User: The target is the adaptor protein ClpS core domain-containing protein from Planctomycetota.

Target sequence: MSQTIELPTETPARPSQAMPQWAVRLHNDNKNDMVFVVTALVQLVRLPAKDATERTLEAHNHGSAIIFQTHREHAELIQDQLQSKGLSATIEKN

Starting nanobody, numbered sequentially along the chain: QVQLQESGGGLVQAGGSLRLSCAASGRLGSYIAYGWFRKAPGKEREFVAAINLLEGSTYYADSVKGRFAFSRDNAKNTVYLQMNSLKPEDTAVYYCVAGNTYEVEDLKGGDLVYWGQGTQVTVSS

Predicted structure:
Amino acid sequence: MSQTIELPTETPARPSQAMPQWAVRLHNDNKNDMVFVVTALVQLVRLPAKDATERTLEAHNHGSAIIFQTHREHAELIQDQLQSKGLSATIEKN
Amino acid sequence: QVQLQESGGGLVQAGGSLRLSCAASGRLGSYIAYGWFRKAPGKEREFVAAINLLEGSTYYADSVKGRFAFSRDNAKNTVYLQMNSLKPEDTAVYYCVAGNTYEVEDLKGGDLVYWGQGTQVTVSS
Repeated sequence: MSQTIELPTETPARPSQAMPQWAVRLHNDNKNDMVFVVTALVQLVRLPAKDATERTLEAHNHGSAIIFQTHREHAELIQDQLQSKGLSATIEKN
Repeated sequence: QVQLQESGGGLVQAGGSLRLSCAASGRLGSYIAYGWFRKAPGKEREFVAAINLLEGSTYYADSVKGRFAFSRDNAKNTVYLQMNSLKPEDTAVYYCVAGNTYEVEDLKGGDLVYWGQGTQVTVSS
């Protein structure tokens, strides 16, 4: 029976908010309207519209911007969804 | 940089109506916000109306609320200002503006905002 198995030993100092983070990076492009890009971030990433506007302007002015951080599988989904709309998006591990 | 061309101004009697148009040189979605300002002789430039294209929210100066209506036609790359119940104090050169700001209040700033050449509206008694 039993099995403890490998109950992981939680250390007393477990980092409470330290999760593996993957960042989704939006790259500037010359093909898509500002409104289109911002709307895609709101709809697909669920960013508040003001935040989506600020990230889109950052990408426009500086070449790219990190627009979201999450777990790898979710970051990959967001990247795929943004790319399906014609946006340039990559993911990177923090 | 967008070029904005206003039209539709003219002379109208008090109580009358005009519709101003502002044709953009590119797609309207290249900017988050569009607005109208006006300048009367001896007065400072005054905010009239604006739209945020992300949500379609419109904003009006108190002096024009209920009389003016902002609209747009994306297919024609044009925004409009319908002006009803016009008063002599509405006499001014009306300017179209565009900017990439979420807050329409920031359209009055000059460094991220592009202005048209203006169209004269004259309201006579």

Advisor: Every structure and outcome discussed here is computed, and none is measured.

User: The nanobody's Y102, in CDR3, rests against the target's A49, K50 and T53. What does Y102F do?

Advisor: The design is far inferior by the score, so the starting sequence remains the current lead. F102 keeps A49 and K50 but loses T53, while the nanobody's I32 shifts from target V35 to T53. Only a hydroxyl is removed, which suggests that the polar tip of tyrosine helps seat the ring on this helix.

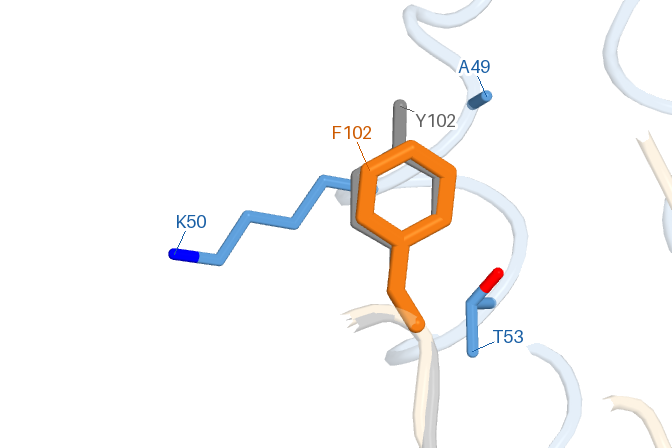
Y102F beside target A49, K50 and T53, with the old side chain in gray, the new one in orange and target residues in blue. Only one of the repeated predictions is pictured each time, with dashes for its possible hydrogen bonds; the text follows the consensus of the predictions, so the two can differ.

User: In the nanobody's CDR1, S30 only grazes target D33 and M34. How does S30D fare?

Advisor: It is superior by the score and becomes the current lead. D30 touches those residues just as lightly, and the nanobody's R27 loses its salt bridge to target D33. The contacts don't explain the gain, though aspartate may influence how the loop sits.

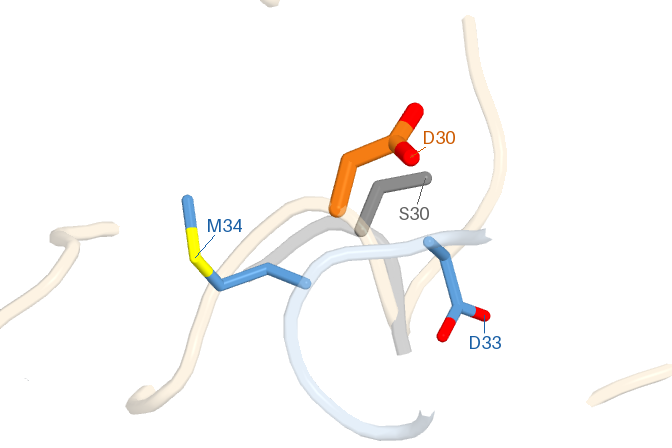
S30D near target D33 and M34.

User: What about N100R in CDR3? In the current lead, N100 lies against target M34.

Advisor: By the score this design is superior, and it takes over as the current lead. R100 keeps M34, adds target L57 and hydrogen bonds to target H60. Arginine probably suits the site because its long stem can lie along hydrophobic side chains while its polar end reaches the histidine.

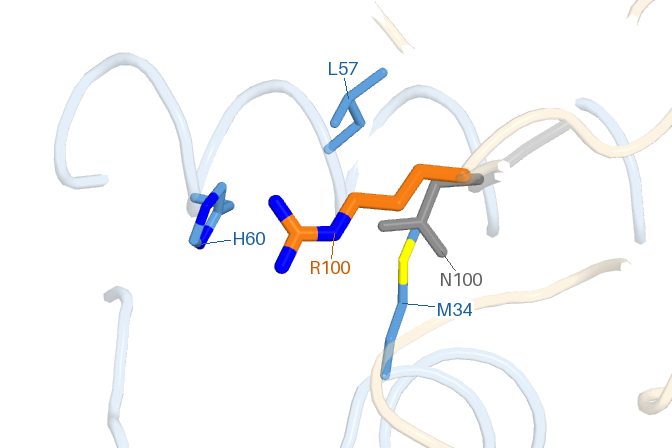
N100R with target M34, L57 and H60.

User: L54, in CDR2, covers the target's V35 and V38. What happens with L54V?

Advisor: The score is essentially unchanged, and leucine stays. The shorter valine touches only V38, and the nanobody's I32 again trades target V35 for T53. This hydrophobic contact seems to tolerate some trimming.

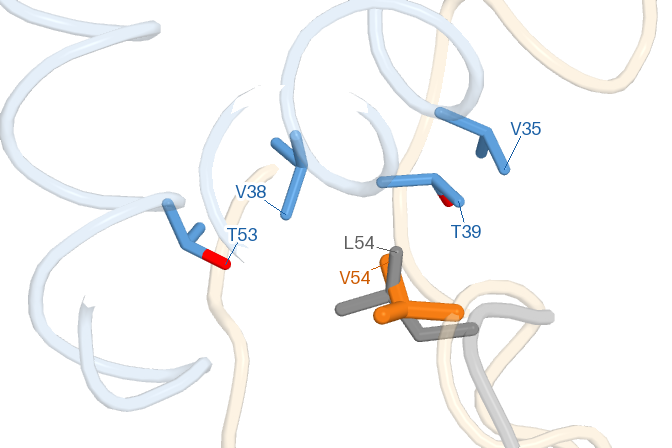
L54V with target V35, V38, T39 and T53.

User: The nanobody's R27, in CDR1, now hydrogen bonds to the backbone of target K31 and leans on target D33. What does R27G give?

Advisor: A design that is inferior by the score. Glycine makes no lasting contact with the target, so the likely cost is the loss of arginine's hold on this loop.

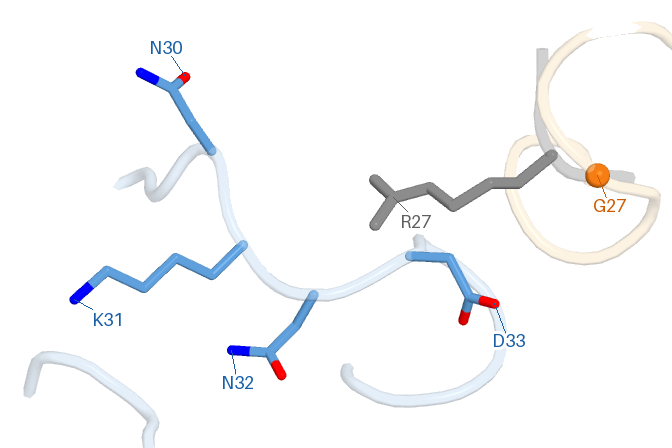
R27G beside target N30, K31, N32 and D33.

User: And R27L, putting a hydrophobic side chain in place of those same K31 and D33 contacts?

Advisor: That is also inferior by the score, so R27 stays. Leucine only brushes target D33, and its side chain cannot donate a hydrogen bond to K31. Hydrophobic bulk appears to be a poor match for this polar loop.

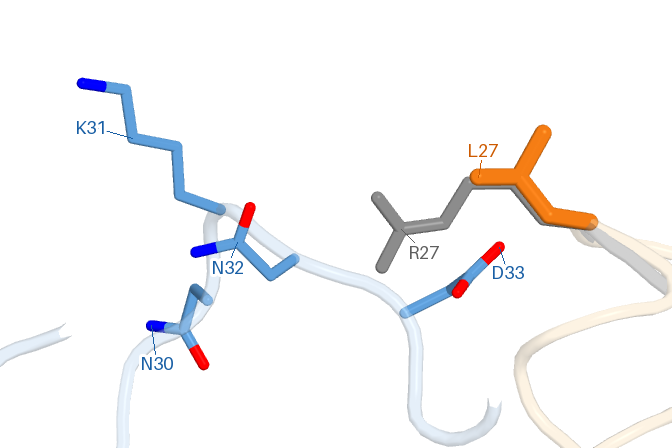
R27L beside target N30, K31, N32 and D33.

User: Neither the nanobody's A33, in CDR1, nor its D111, in CDR3, has a steady contact with the target. How does A33Q+D111K do?

Advisor: It is superior by the score, and both substitutions enter the current lead. Neither new residue settles against the target, although the nanobody's E103 now packs against target K50, its salt bridge partner. The effect may be indirect, through loop shape or charge, and it can't be assigned to either substitution alone.

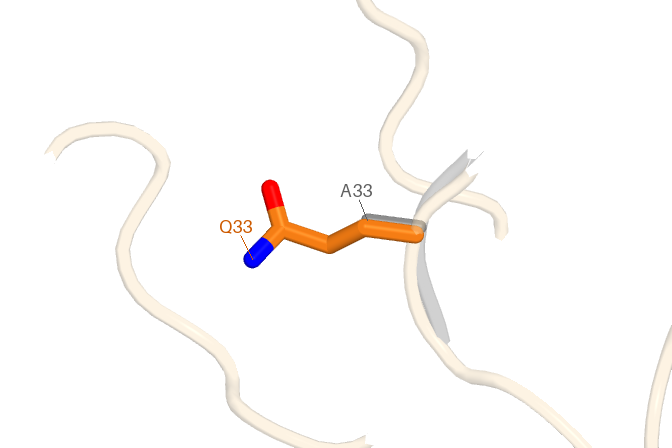
A33Q, with no target residue close enough to be drawn.

User: G29, in CDR1, forms backbone-to-backbone hydrogen bonds with target M34 and V35. What does G29T change?

Advisor: The design is about level by the score, so the current lead keeps glycine. T29 preserves the backbone bonds, touches target D33 and V35, and hydrogen bonds to D33. Those additions may just offset the cost of fitting a branched side chain so close to the target.

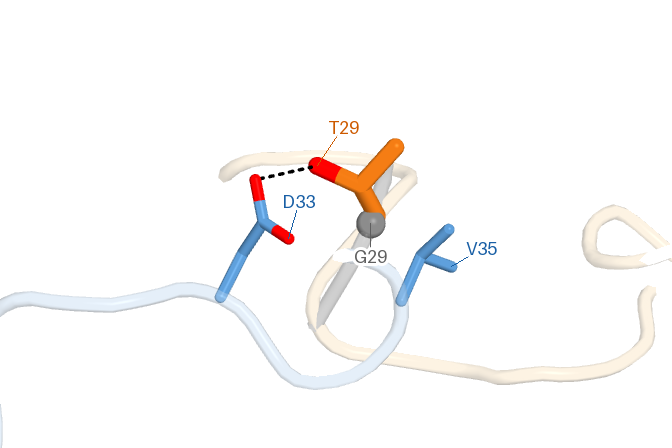
G29T with target D33 and V35.

User: In CDR3, R100 lies against target M34, L57 and H60 and hydrogen bonds to H60, while Y102 rests on target A49, K50 and T53. What about R100L+Y102D?

Advisor: By the score, the pair is far inferior. L100 keeps M34 and L57 but loses H60, and D102 hardly reaches its three neighbors. The nanobody's I32 also comes off target V35, and its E103 stops packing against K50. Two CDR3 contact sites are disturbed together, so this design cannot show which matters more.

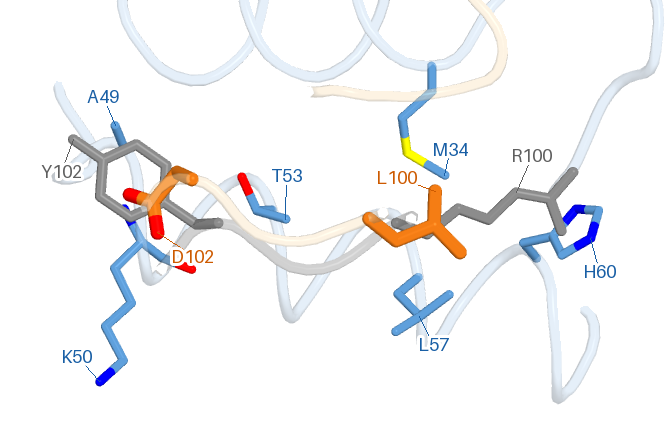
R100L+Y102D with target M34, A49, K50, T53, L57 and H60.

User: What does G29T+R100N do? It alters the glycine bonded to the backbone of target M34 and V35, and the arginine spanning M34, L57 and H60.

Advisor: It comes out inferior by the score. T29 makes the same contacts as before, while N100 touches M34 and L57 but not H60. Since G29T alone is neutral and N100R is a gain, the return to asparagine is the likelier cause.

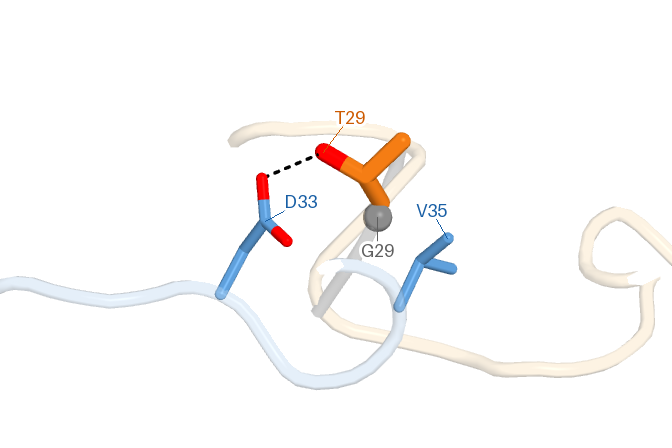
The G29T substitution of this pair, with target D33 and V35.

User: In CDR1, the nanobody's I32 sits against target M34 and V35, and R27 engages target K31 and D33. How does R27Y+I32R fare?

Advisor: It is far inferior by the score. The prediction finds no reliable placement for the nanobody, so there are no new contacts to interpret. A charged arginine on a hydrophobic patch is a plausible problem, but R27 is lost at the same time.

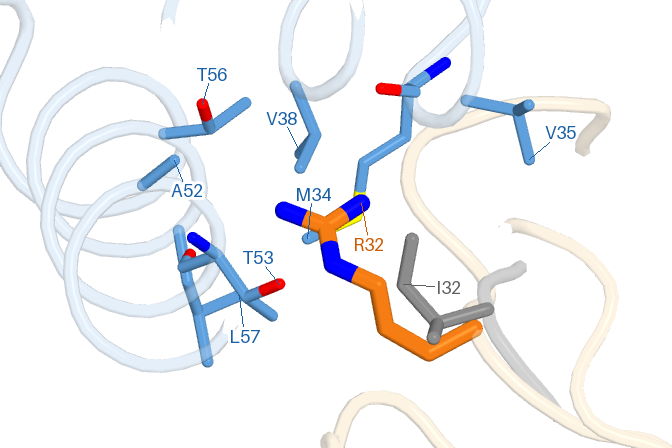
I32R laid onto the current lead's pose, with target residues including M34, V35, V38, T53 and L57.

User: What if R100K replaces the arginine that touches target M34 and L57 and bonds to H60?

Advisor: The two designs are comparable by the score, and the current lead retains R100. Lysine also lies along M34 and L57 and hydrogen bonds to H60. What seems to count is a long stem ending in a hydrogen bond donor, which both residues provide.

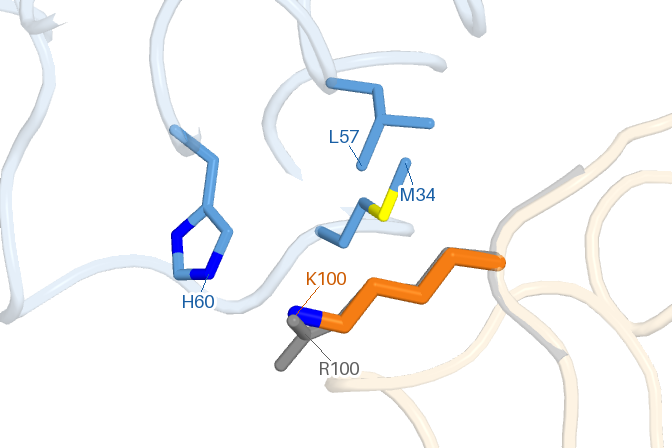
R100K with target M34, L57 and H60.

User: How about I32W, at the nanobody's contact with target M34 and V35?

Advisor: The result is far inferior by the score, again without a trustworthy model of the complex. Tryptophan is hydrophobic, so size or shape is the probable difficulty. Together with the design carrying I32R, it suggests a snug site with little room for large side chains.

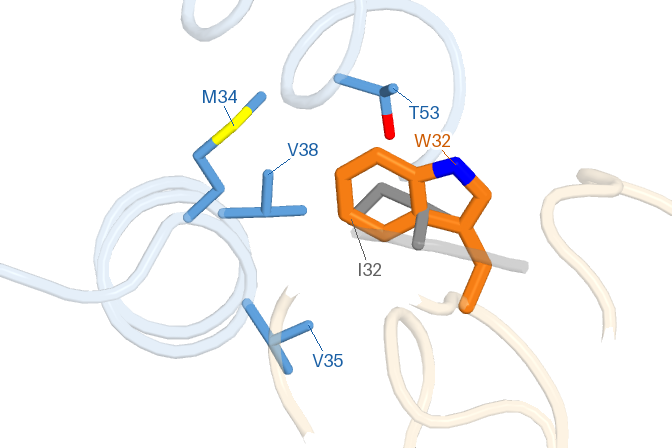
I32W with target M34, V35, V38 and T53.

User: What does Y102D do by itself to the contact with target A49, K50 and T53?

Advisor: Even alone, it leaves the design far inferior by the score. Aspartate only skims those residues, and the nanobody's E103 loses its packing against K50. A negative charge near lysine might look attractive, but it apparently cannot replace the ring's broad surface. With phenylalanine also falling short, the site seems to need both ring and hydroxyl.

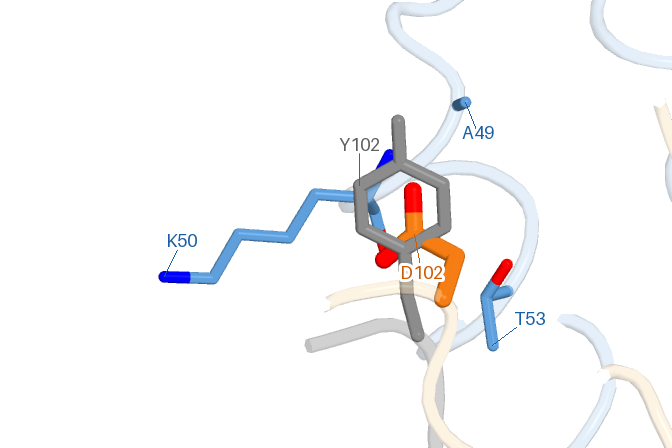
Y102D with target A49, K50 and T53.

User: R27A+R100K changes two nanobody arginines, one at target K31 and D33, the other at M34, L57 and H60. What is the outcome?

Advisor: This design is inferior by the score. K100 keeps its packing on M34 and L57 and the bond to H60, whereas A27 misses K31 and scarcely meets D33. Because R100K alone makes little difference, R27A probably accounts for the drop.

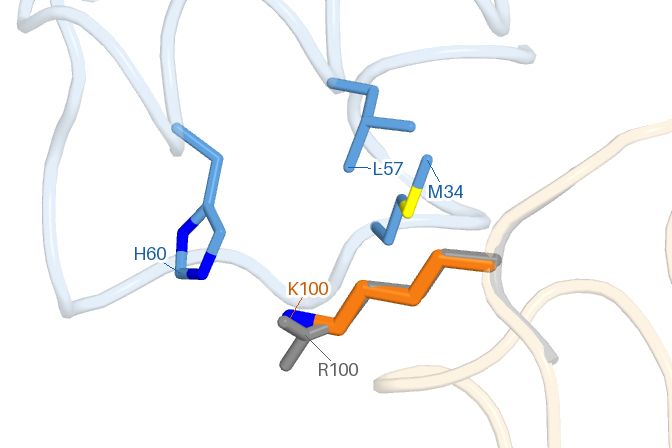
The R100K substitution of this pair, with target M34, L57 and H60.

User: The nanobody's D30 has only a light touch on target D33 and M34. What happens when D30S restores serine?

Advisor: The reversion is inferior by the score, so D30 stays. Serine touches the target just as faintly, but the nanobody's R27 loses both its bond to target K31 and its packing on D33. This suggests that D30 works indirectly, helping to hold CDR1 so that R27 is well placed.

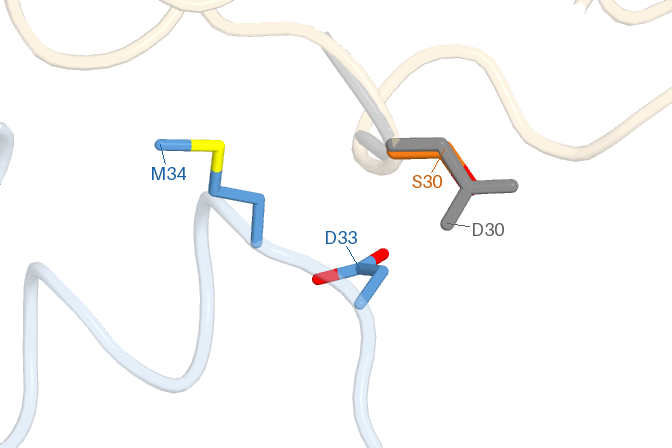
D30S near target D33 and M34.

User: And R27Y alone, in place of the arginine contacts with target K31 and D33?

Advisor: By the score it is inferior. Tyrosine makes only glancing contact with D33 and no bond to K31, much like leucine and alanine. The drop is smaller than for R27Y+I32R, which points to I32R as the source of the extra damage in that pair.

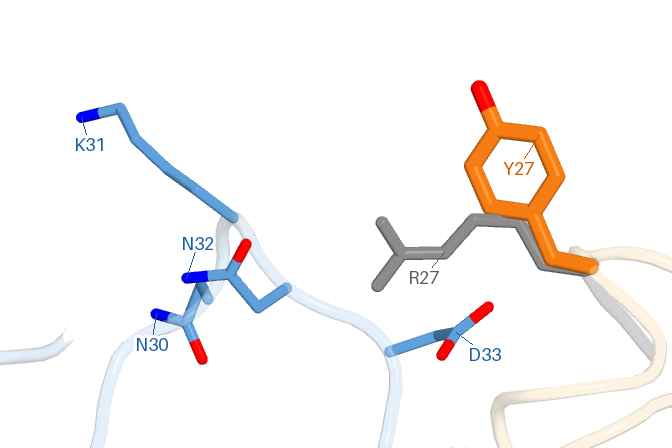
R27Y beside target N30, K31, N32 and D33.

User: What does R100I do where arginine spans target M34, L57 and H60?

Advisor: It is far inferior by the score. Isoleucine keeps only L57, giving up M34 as well as H60. Its short, branched side chain probably cannot stretch across the site, and it has no polar end to offer the histidine.

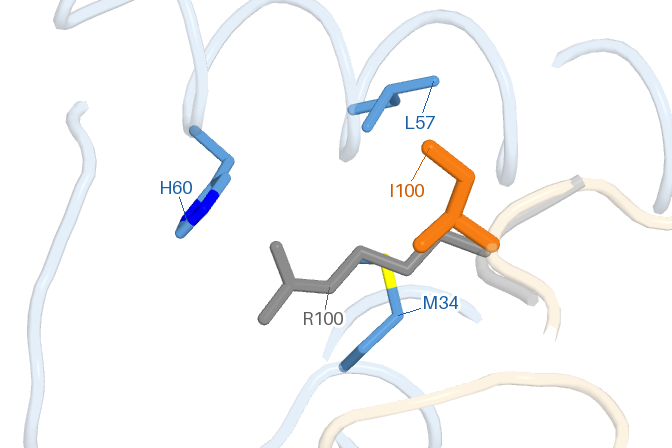
R100I with target M34, L57 and H60.

User: How does G29V fare, at the glycine that bonds to the backbone of target M34 and V35?

Advisor: The design is far inferior by the score, and glycine stays. V29 keeps the backbone bonds and touches target D33 and V35, while the nanobody's L54 loses V35. Valine is close in shape to the tolerated threonine, so the likely difference is a methyl group crowding D33 where threonine offers a hydrogen bond.

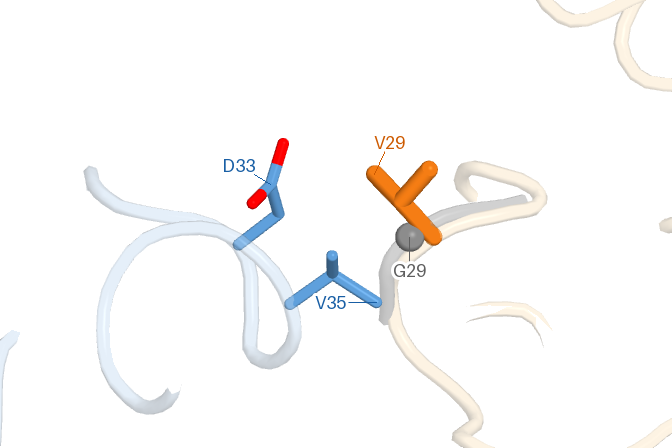
G29V with target D33 and V35.

User: Which design is best overall?

Advisor: The current lead, carrying S30D+A33Q+N100R+D111K. It is far superior to the start by the score, and its interface is predicted with confidence.

Its sequence is: QVQLQESGGGLVQAGGSLRLSCAASGRLGDYIQYGWFRKAPGKEREFVAAINLLEGSTYYADSVKGRFAFSRDNAKNTVYLQMNSLKPEDTAVYYCVAGRTYEVEDLKGGKLVYWGQGTQVTVSS

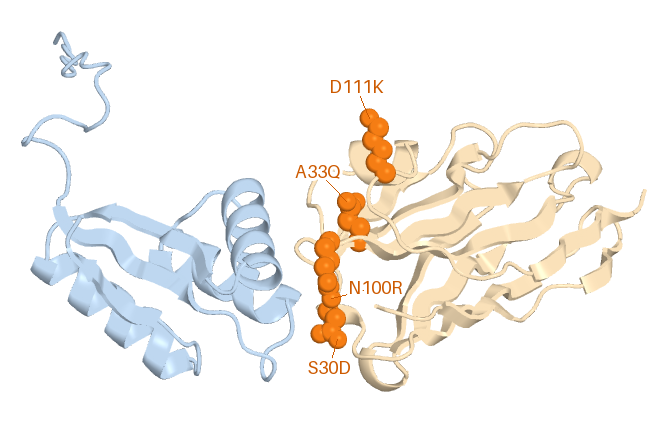
The whole final complex, with the target in pale blue, the nanobody in pale orange and the side chains that differ from the start as orange spheres.

User: What does this target want from a binder?

Advisor: The predictions favor compact hydrophobic side chains over the target's M34, V35 and V38, with polar contacts around them. The nanobody's I32, L53 and L54 cover that patch, and position 54 tolerates valine. G29 pairs with the backbone of target M34 and V35, and threonine is an acceptable alternative. Arginine is preferred at 27 for the target's K31 and D33, apparently supported by the nanobody's D30.

In CDR3, the predictions favor arginine or lysine at 100, long enough to cross target M34 and L57 and bond to H60. They favor tyrosine at 102 against target A49, K50 and T53, with E103 forming a salt bridge to K50. The nanobody's Q33 and K111 help as a pair, without steady target contact.

The changes expected to weaken binding are large side chains at the nanobody's position 32, valine at 29, serine at 30, loss of arginine at 27, short side chains that miss H60 at 100, and removal of the ring or hydroxyl at 102.